The starting design is an 85-residue helical minibinder that lays its N-terminal loop and its first and third helices against a hydrolase from Pseudomonadota. All structures and binding outcomes here are computed predictions, not laboratory measurements.

Target sequence: MGGHRAVVFDLDGLMIDTERVALECWLEAASAAGWEVSRETCLALVGLGQRESRQALLDRMGGRFPLTEVSARGRERYLQRLRSEGVSVKPGLVELLDWLAASEVPVAVATSTQHALAIEKLALAGLDGRFETIVCGDQVPRGKPAPDVYREAVARIDTDPAQCVALEDSEIGLRAAHAAGLACIVVPDLMPPSPEFEPLAHAIVPSLREARELLAAMLRADVG

Starting binder: MDDEGIYTPEEDRRYISKYFIKLYRKFAEVYKEAVKKAKSGKFTDKDLDKFLRHPRVQNFFADVAFLKRKGWTDEDLEELIKEAR

Computed backbone of the complex, before any changes:
């Protein structure tokens, strides 16, 4: 079904393997502070809102858990690790971007990440020449799941939201893209969308390679 | 996972400056063509609308507005534009 003309990418967890690194750094910071937090405990909290996640963690670990300190140390470890090891792209990303460029399909990034960090992450991933339009969390009034970042990206590439496909890894990203009127293909990273929000997705697929197959049918782009 | 406050002011400016220069160069290509048509005396309201809607024009002015909200001055931006040329 031809009707889509552009693709808007989420960054973390979709294009680049940074959510995994952030989780690892947070767990290492907790361990360095003398606290053993299981990976399973952290993953169970990912699906909750920020306030609920914080409370659930404190309930599980006790009121003495140094959440502010662990989170600050985790962020420090995270940036150091991105800079020293570089940033890995998700499988199939480079092929997908090459295909979209060859097909002259407009692309943009819509990310919750702050502008400076998003630019650094793209450079560290070897992607700094791939996107002319990058909309970041600190450039809009409300973050995901509000539609703001997607609405801005669509406006900048001068396209109808109904003709855009979003690629997302997360429930909050799926909700943001849907609220902005974009079809959304979800490629789960750490956690899939909950059953409540699963119906909002155009599709949920295991990788960017499967996402490309769906895009080939959806775009039927008139590149001429 | 909170990304706020990770960078020193110097680091923040480095990445932002590089991106601004890239956007300016892309904008300048579109601007040059618009000026050329204006000098020919054939620049219409449709041409102006096309220019203002152009993604490269939109991206550049959005970045200018963003940088001004962060406290960058006209002098700061003029210096970056000189560097971009």
């Amino acid at each position: 079904m031809g009707g889509h003309r552009a693709v808007v990418f989420d960054l973390d967890g979709l294009m680049i393997d940074t959510e995994r690194v952030a989780l690892e750094c947070w767990l290492e910071a907790a361990s360095a502070a003398g606290w053993e937090v299981s990976r399973e405990t952290c993953l169970a909290l990912v699906g909750l809102g920020q306030r609920e996640s914080r409370q659930a963690l404190l309930d599980r670990m006790g009121g003495r858990f140094p959440l502010t300190e662990v989170s600050a140390r985790g962020r420090e470890r995270y940036l150091q690790r991105l800079r020293s090891e570089g940033v890995s792209v998700k499988p199939g990303l480079v092929e997908l971007l090459d295909w979209l460029a060859a097909s002259e399909v407009p692309v943009a990034v819509a990310t919750s990440t702050q502008h400076a960090l998003a630019i650094e992450k793209l450079a560290l991933a070897g992607l700094d020449g791939r996107f002319e339009t990058i909309v970041c969390g600190d450039q809009v009034p409300r973050g995901k799941p509000a539609p703001d970042v997607y609405r801005e990206a669509v406006a900048r590439i001068d396209t109808d939201p109904a003709q855009c496909v979003a690629l997302e890894d997360s429930e909050i990203g799926l909700r943001a893209a849907h609220a902005a009127g974009l079809a959304c293909i979800v490629v789960p990273d750490l956690m899939p969308p909950s059953p409540e929000f699963e119906p909002l997705a155009h599709a949920i697929v295991p990788s960017l390679r499967e996402a490309r197959e769906l895009l080939a049918a959806m775009l039927r782009a008139d590149v001429g | 996972m909170d990304d706020e406050g990770i960078y020193t002011p110097e680091e923040d400016r480095r990445y932002i400056s590089k991106y601004f220069i890239k956007l300016y160069r892309k904008f300048a290509e579109v601007y040059k063509e618009a000026v050329k048509k204006a000098k020919s005396g054939k620049f219409t309201d449709k041409d102006l609308d096309k220019f203002l809607r152009h993604p490269r024009v939109q991206n550049f002015f959005a970045d200018v507005a963003f940088l001004k909200r962060k406290g960058w001055t006209d002098e700061d931006l003029e210096e970056l534009i000189k560097e971009a040329r």

In the binder's loop, Y7 rests against target L79, A116 and L117 and hydrogen-bonds to E120. Helix 1 sets Y19 against target H115, I119 and I134, while helix 3 sets F66 against target H115, D138 and Q139. Binder K26, R56 and N59 converge on target E132. This design is the first running best, and each round edits whichever design holds that place.

Round 1 makes two edits, Y19→L in helix 1 and A62→D in helix 3. The variant shows reduced predicted binding to the target. It has no reliable pose, so only the old contacts can guide us. Leucine probably covers target H115, I119 and I134 less fully than the tyrosine ring, but the new charge at position 62, which only grazed target R156, may also contribute.

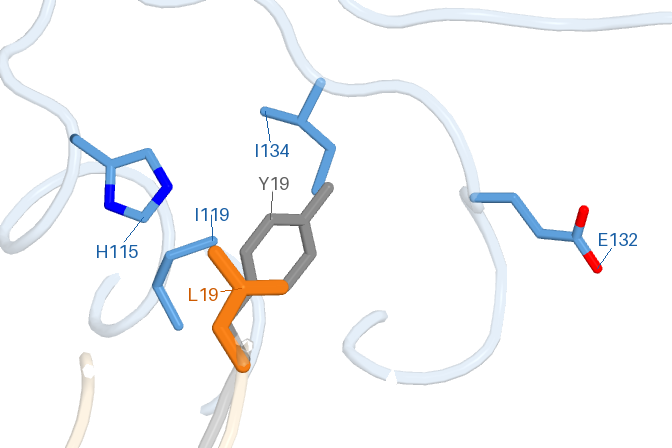
Y19→L overlaid on the earlier pose near target H115, I119 and I134, with the old side chain gray, the new one orange and target residues blue. In every panel, a dashed line is a polar contact in that particular model; the text follows the consensus of the predictions, so the two can differ.

Round 2 pairs Y7→D in the loop with I16→S in helix 1. In this variant, the modelled bond with the target is weaker than in the running best. Its placement is uncertain. Aspartate seems a poor match for the nonpolar target patch of L79, A116 and L117, and could repel nearby E120. Serine also gives up a hydrophobic side chain that brushed target H115.

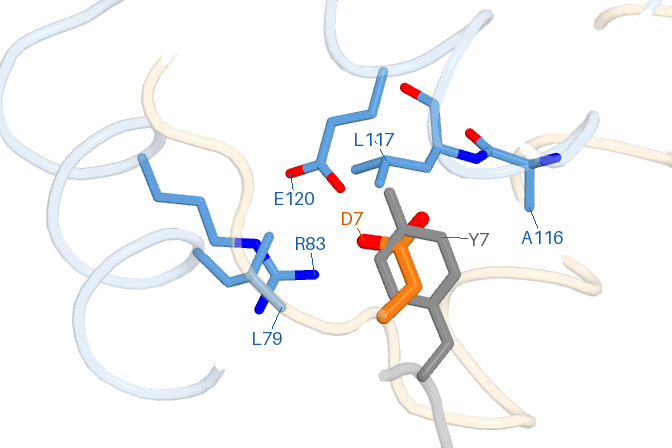
Y7→D overlaid on the earlier pose, with target L79, A116, L117 and E120.

Round 3 introduces D2→L in the loop and N59→D in helix 3, which decreases predicted affinity. No dependable pose emerges. D2 had little contact with target R75, whereas N59 hydrogen-bonded to target T133 and the backbone of E132. Aspartate lacks the amide's hydrogen-bond donor and brings negative charge beside a glutamate, making N59→D the likelier cause, though it is not tested alone.

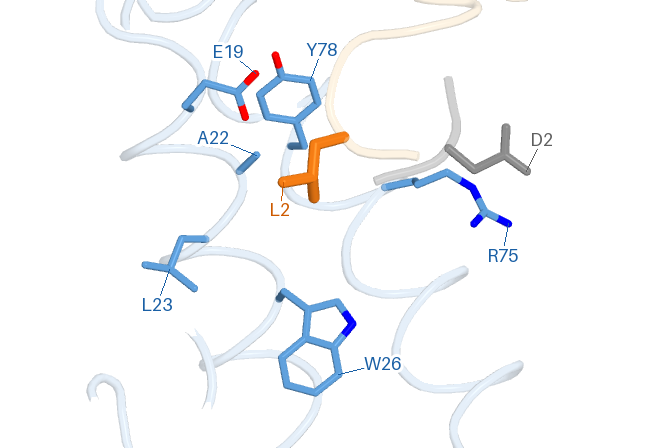
D2→L overlaid on the earlier pose, with target A22, W26, R75 and Y78.

Round 4 combines Y7→F in the loop with P55→E in helix 3. The short version: binding is predicted to be worse. Phenylalanine keeps the ring but cannot hydrogen-bond to target E120. Glutamate replaces a rigid proline that lightly touched target R156 and I157. Without a trustworthy pose or separate variants, the two effects cannot be untangled.

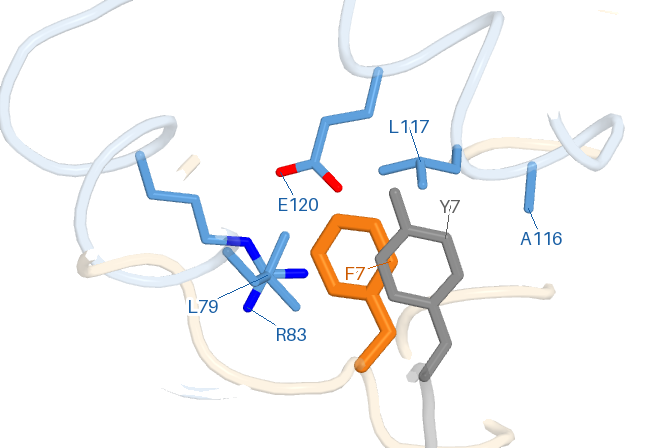
Y7→F overlaid on the earlier pose, with target L79, A116, L117 and E120.

Round 5 tries L23→R in helix 1 and Q58→W in helix 3. Against the running best, the variant loses on predicted affinity. Both original residues were peripheral, L23 beside target E132 and Q58 beside target R156. The larger replacements may crowd the interface, but the variant cannot be placed with confidence, and such light contacts explain little.

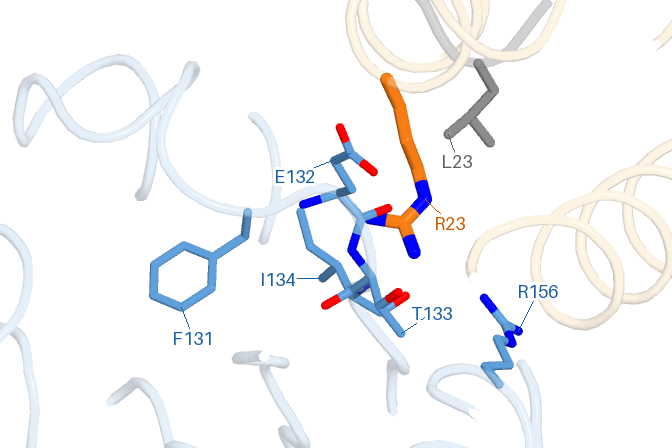
L23→R overlaid on the earlier pose, with target F131, E132, T133 and I134.

Round 6 edits helix 1 twice, with Y15→A and Y19→E. This variant is one to drop, as it is expected to bind worse. Y15 hydrogen-bonded to target E120, and Y19 covered target H115, I119 and I134. The new pose is unresolved, but removing both rings and putting a carboxylate beside two isoleucines plausibly undermines this helix's packing.

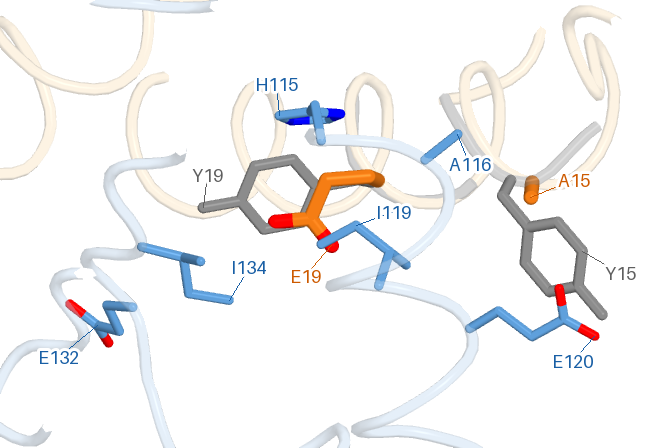
Y19→E and Y15→A overlaid on the earlier pose, with target H115, I119, E120 and I134.

Round 7 lengthens two acidic side chains, with D3→E in the loop and D63→E in helix 3. The variant shows greatly improved predicted binding and becomes the running best. D3 leaned on target L117, whereas E3 lies against target R75 and Q114 and makes a backbone hydrogen bond to R75. D63 scarcely reached target H115 and Q139, whereas E63 presses against H115 and hydrogen-bonds to it.

The extra methylene seems to supply missing reach, although the two edits share the credit. Elsewhere, binder I6 gains contact with target E76 and binder I16 with target A116, while binder M1, Y7 and Y15 give up some interactions.

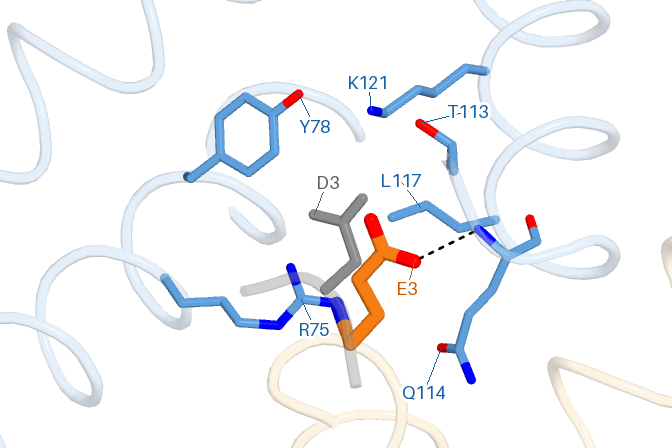
D3→E with target R75, Q114, L117 and K121.

Round 8 makes the single edit E83→Q in binder helix 4. In this variant, the computed bond with the target is weaker than in the running best. Neither side chain keeps contact with the target, yet binder I6 leaves target E76, and binder E11 loses its salt bridge to target R83. Any effect of removing the charge appears to be indirect.

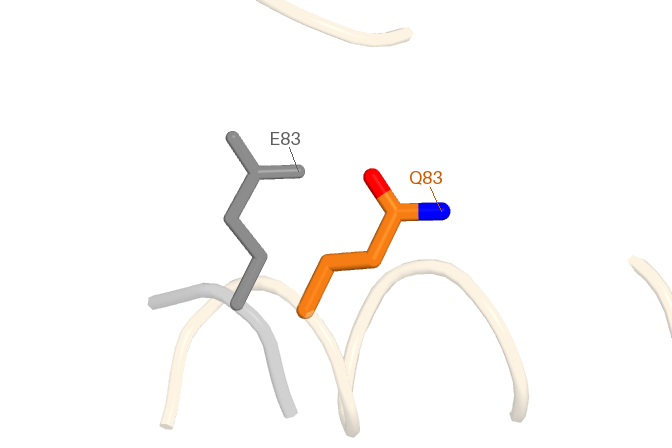
E83→Q on the binder, with no target residue close enough to draw.

Round 9 introduces L23→Q and K26→R into helix 1, which increases predicted affinity, and both edits are carried forward. Where leucine merely skimmed target E132, glutamine hydrogen-bonds to its backbone. Arginine preserves the packing and salt bridge that lysine made with the same residue. The added hydrogen bond is an attractive explanation, but it is not isolated. Other contacts shift too: binder E3 gains a salt bridge to target K121, while binder K22 loses one to target D128.

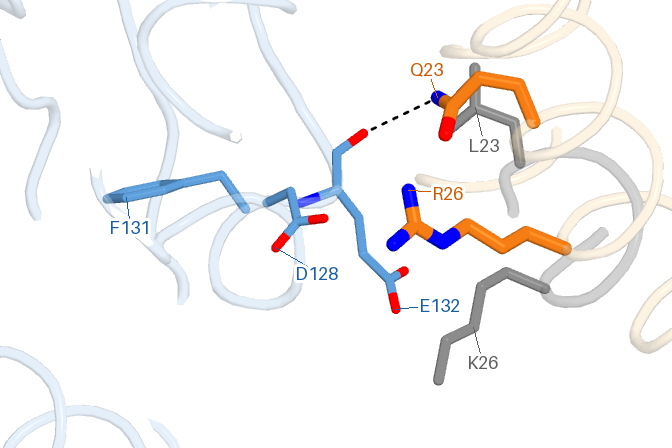
K26→R and L23→Q with target D128, F131 and E132.

Round 10 combines E11→Y in helix 1 with E63→L in helix 3. In short, expect far worse binding. E11 formed a salt bridge with target R83, and E63 hydrogen-bonded to target H115. Tyrosine lacks the charge for the first interaction, and leucine lacks the polar group for the second. Either loss could matter, and there is no credible pose to distinguish them.

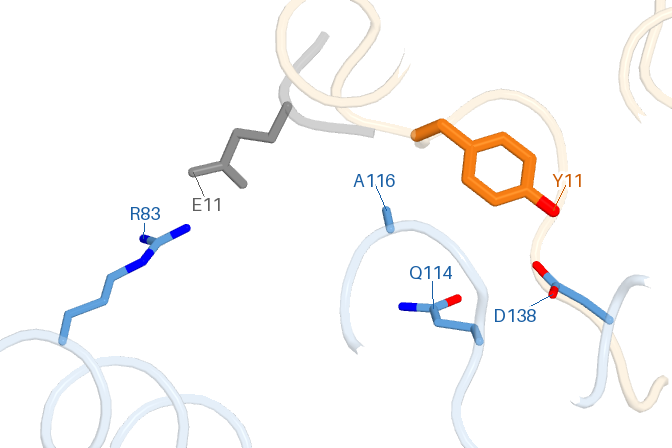
E11→Y overlaid on the earlier pose, with target R83, Q114 and A116.

Round 11 tries E4→R in the loop and R56→P in helix 3. Against the running best, the variant loses heavily on modelled affinity. Position 4 gives up its backbone hydrogen bond to target R75, and neighbouring binder E3 loses its bond to the backbone of target Q114. Proline removes the salt bridge to target E132 and, having no backbone NH, may also disturb the helix.

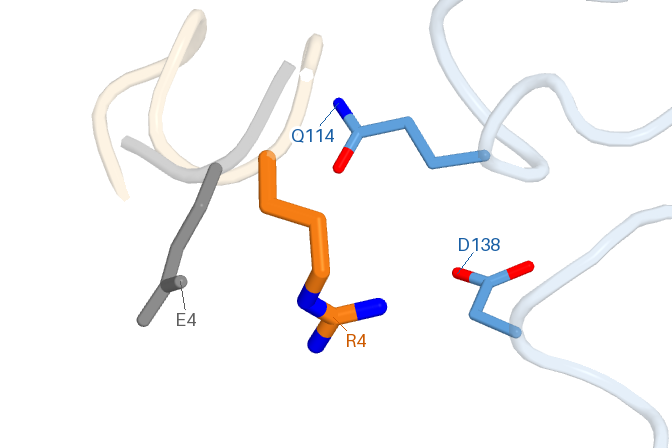
E4→R with target Q114 and D138.

Round 12 makes R26→H in helix 1 and R56→D in helix 3. The variant is dropped, with far worse predicted binding. Both arginines formed salt bridges with target E132. Histidine is shorter and mostly neutral, and aspartate reverses the charge. No firm pose results, but lost charge complementarity around that glutamate is a reasonable inference.

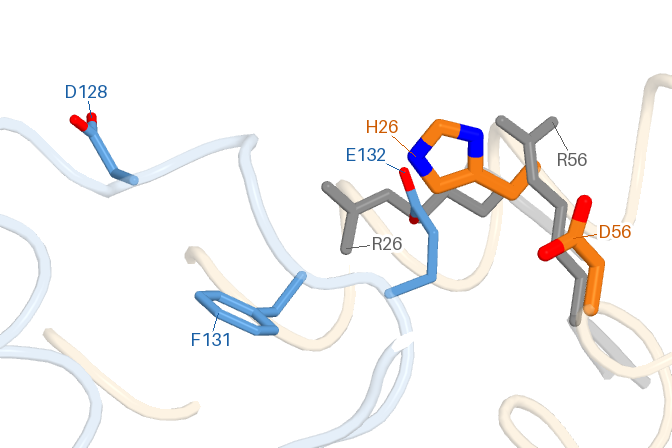
R26→H and R56→D with target D128, F131 and E132.

Round 13 makes V64→I in helix 3. The variant shows essentially unchanged predicted binding, so the running best stays. Neither valine nor isoleucine holds a contact with the target. Adjacent helix residues point about 100 degrees apart, which may be why a conservative edit right next to binder E63 matters so little.

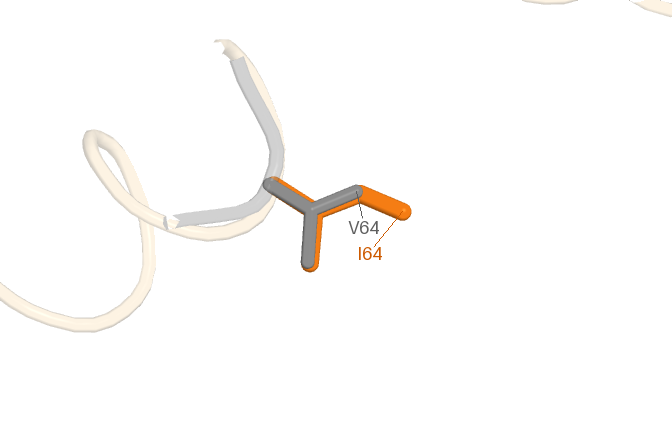
V64→I on the binder, with no target residue close enough to draw.

Round 14 pairs Y19→M in helix 1 with F66→L in helix 3. Here the predicted bond with the target is far weaker than in the running best. Both rings lay against target H115, with Y19 also covering target I119 and I134, and F66 target D138 and Q139. The variant has no convincing pose. Since both replacements are hydrophobic, the result suggests that ring size or flatness matters at one or both positions.

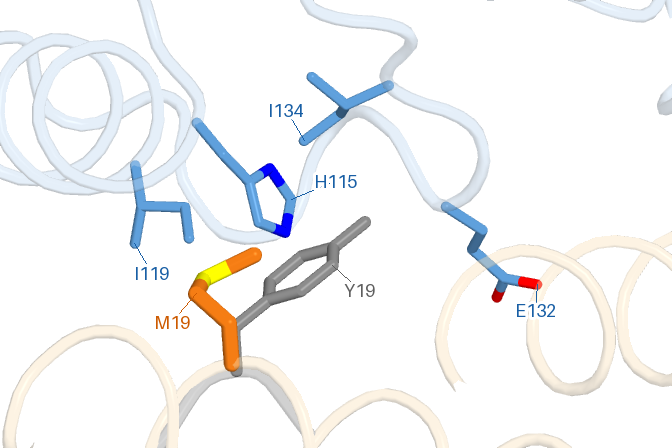
Y19→M overlaid on the earlier pose, with target H115, I119 and I134.

Round 15 introduces E3→D in the loop and R56→K in helix 3, which sharply decreases computed affinity. Both edits conserve charge, and the salt bridges to target K121 and E132 survive. However, the shorter D3 no longer touches target T113 or hydrogen-bonds to the backbone of Q114, and binder R53 stops packing against target D158. Reach and shape seem to matter beyond charge, though neither edit can be singled out.

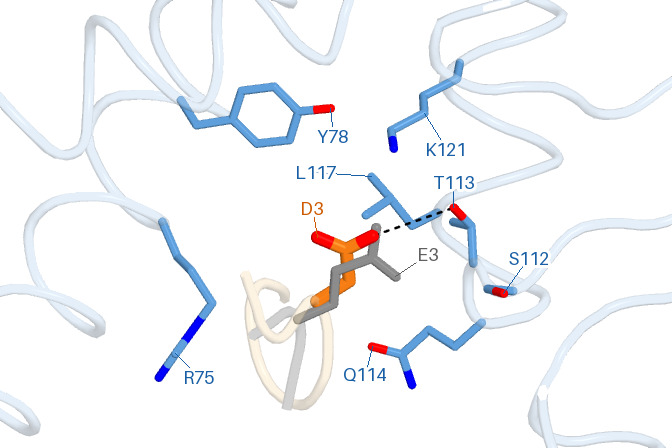
E3→D with target T113, Q114, L117 and K121.

Round 16 makes Y15→I alone, in helix 1. The short version: binding is predicted to be better, and the edit joins the running best. Going into this round, tyrosine lies against target A116 and E120 and hydrogen-bonds to the latter. Isoleucine instead nestles against target A116 and I119. Binder I16 also regains target A116, and binder D2 adds a salt bridge to target R75. A compact branched side chain apparently fits this nonpolar patch well enough to outweigh a lost hydrogen bond.

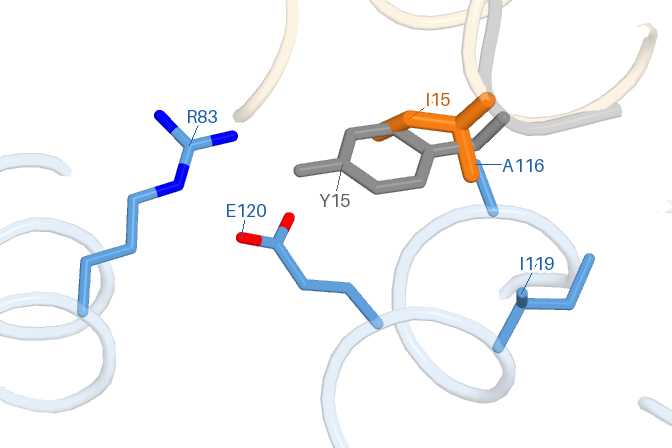
Y15→I with target A116, I119 and E120.

Round 17 tries Y7→I in the loop. Against the running best, the variant roughly ties on predicted affinity and is not carried forward. Isoleucine keeps target L117 but gives up L79, A116 and the hydrogen bond to E120. Binder D2 lets go of target R75, while binder E3 and I6 pick up target Y78. These new loop contacts may offset the losses.

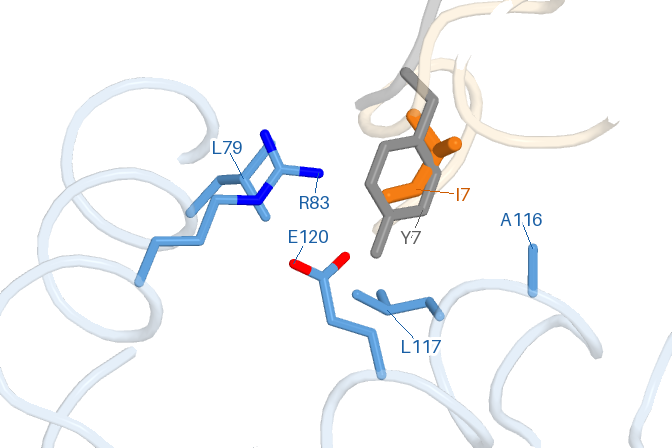
Y7→I with target L79, A116, L117 and E120.

Round 18 combines Y7→F in the loop with R56→D in helix 3. This variant is dropped, as it binds worse in the prediction. Phenylalanine preserves the ring's packing but not its hydrogen bond to target E120. Aspartate loses the salt bridge to target E132 and may be repelled by it. Binder E3 also trades target T113 and Q114 for Y78. Because round 17 tolerates losing the tyrosine hydroxyl, the charge reversal is the likelier cause, though it is not isolated.

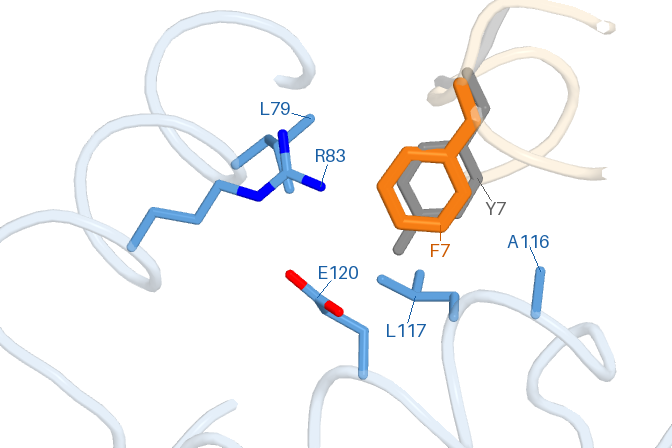
Y7→F with target L79, A116, L117 and E120.

The best design overall is the round 16 variant, which carries D3→E, Y15→I, L23→Q, K26→R and D63→E. Its predicted binding is far better than that of the start, and its interface is modelled with confidence.

Final binder: MDEEGIYTPEEDRRIISKYFIKQYRRFAEVYKEAVKKAKSGKFTDKDLDKFLRHPRVQNFFAEVAFLKRKGWTDEDLEELIKEAR

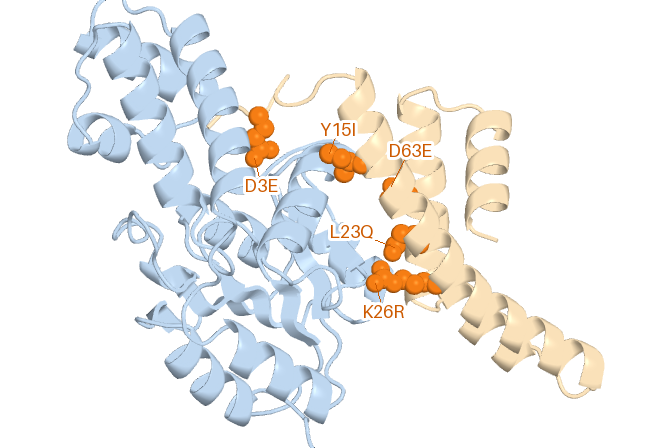
The final complex, with the target pale blue, the binder pale orange and side chains that differ from the start as orange spheres.

For this target, the predictions favor a nonpolar centre bordered by polar side chains long enough to reach their partners. At the centre, they favor aromatic rings at binder positions 19 and 66 around target H115, glutamate at 63 to hydrogen-bond to that histidine, and isoleucine at 15 against target A116 and I119. Around target E132, they favor arginines at binder positions 26 and 56 for the carboxylate, and neutral amides at 23 and 59 for the backbone. Nearer the binder's N-terminus, they favor glutamate at 3 for target T113, Q114 and K121, glutamate at 11 for target R83, and tyrosine or isoleucine at 7 against target L117.

The changes to avoid are acids at binder positions 7, 19, 56 or 59, proline at 56, and removal of the central rings. Even swaps that conserve charge, or lie away from the interface, can accompany weaker predicted binding. Most of these preferences come from paired edits, and among the gains only isoleucine at 15 rests on an edit made alone.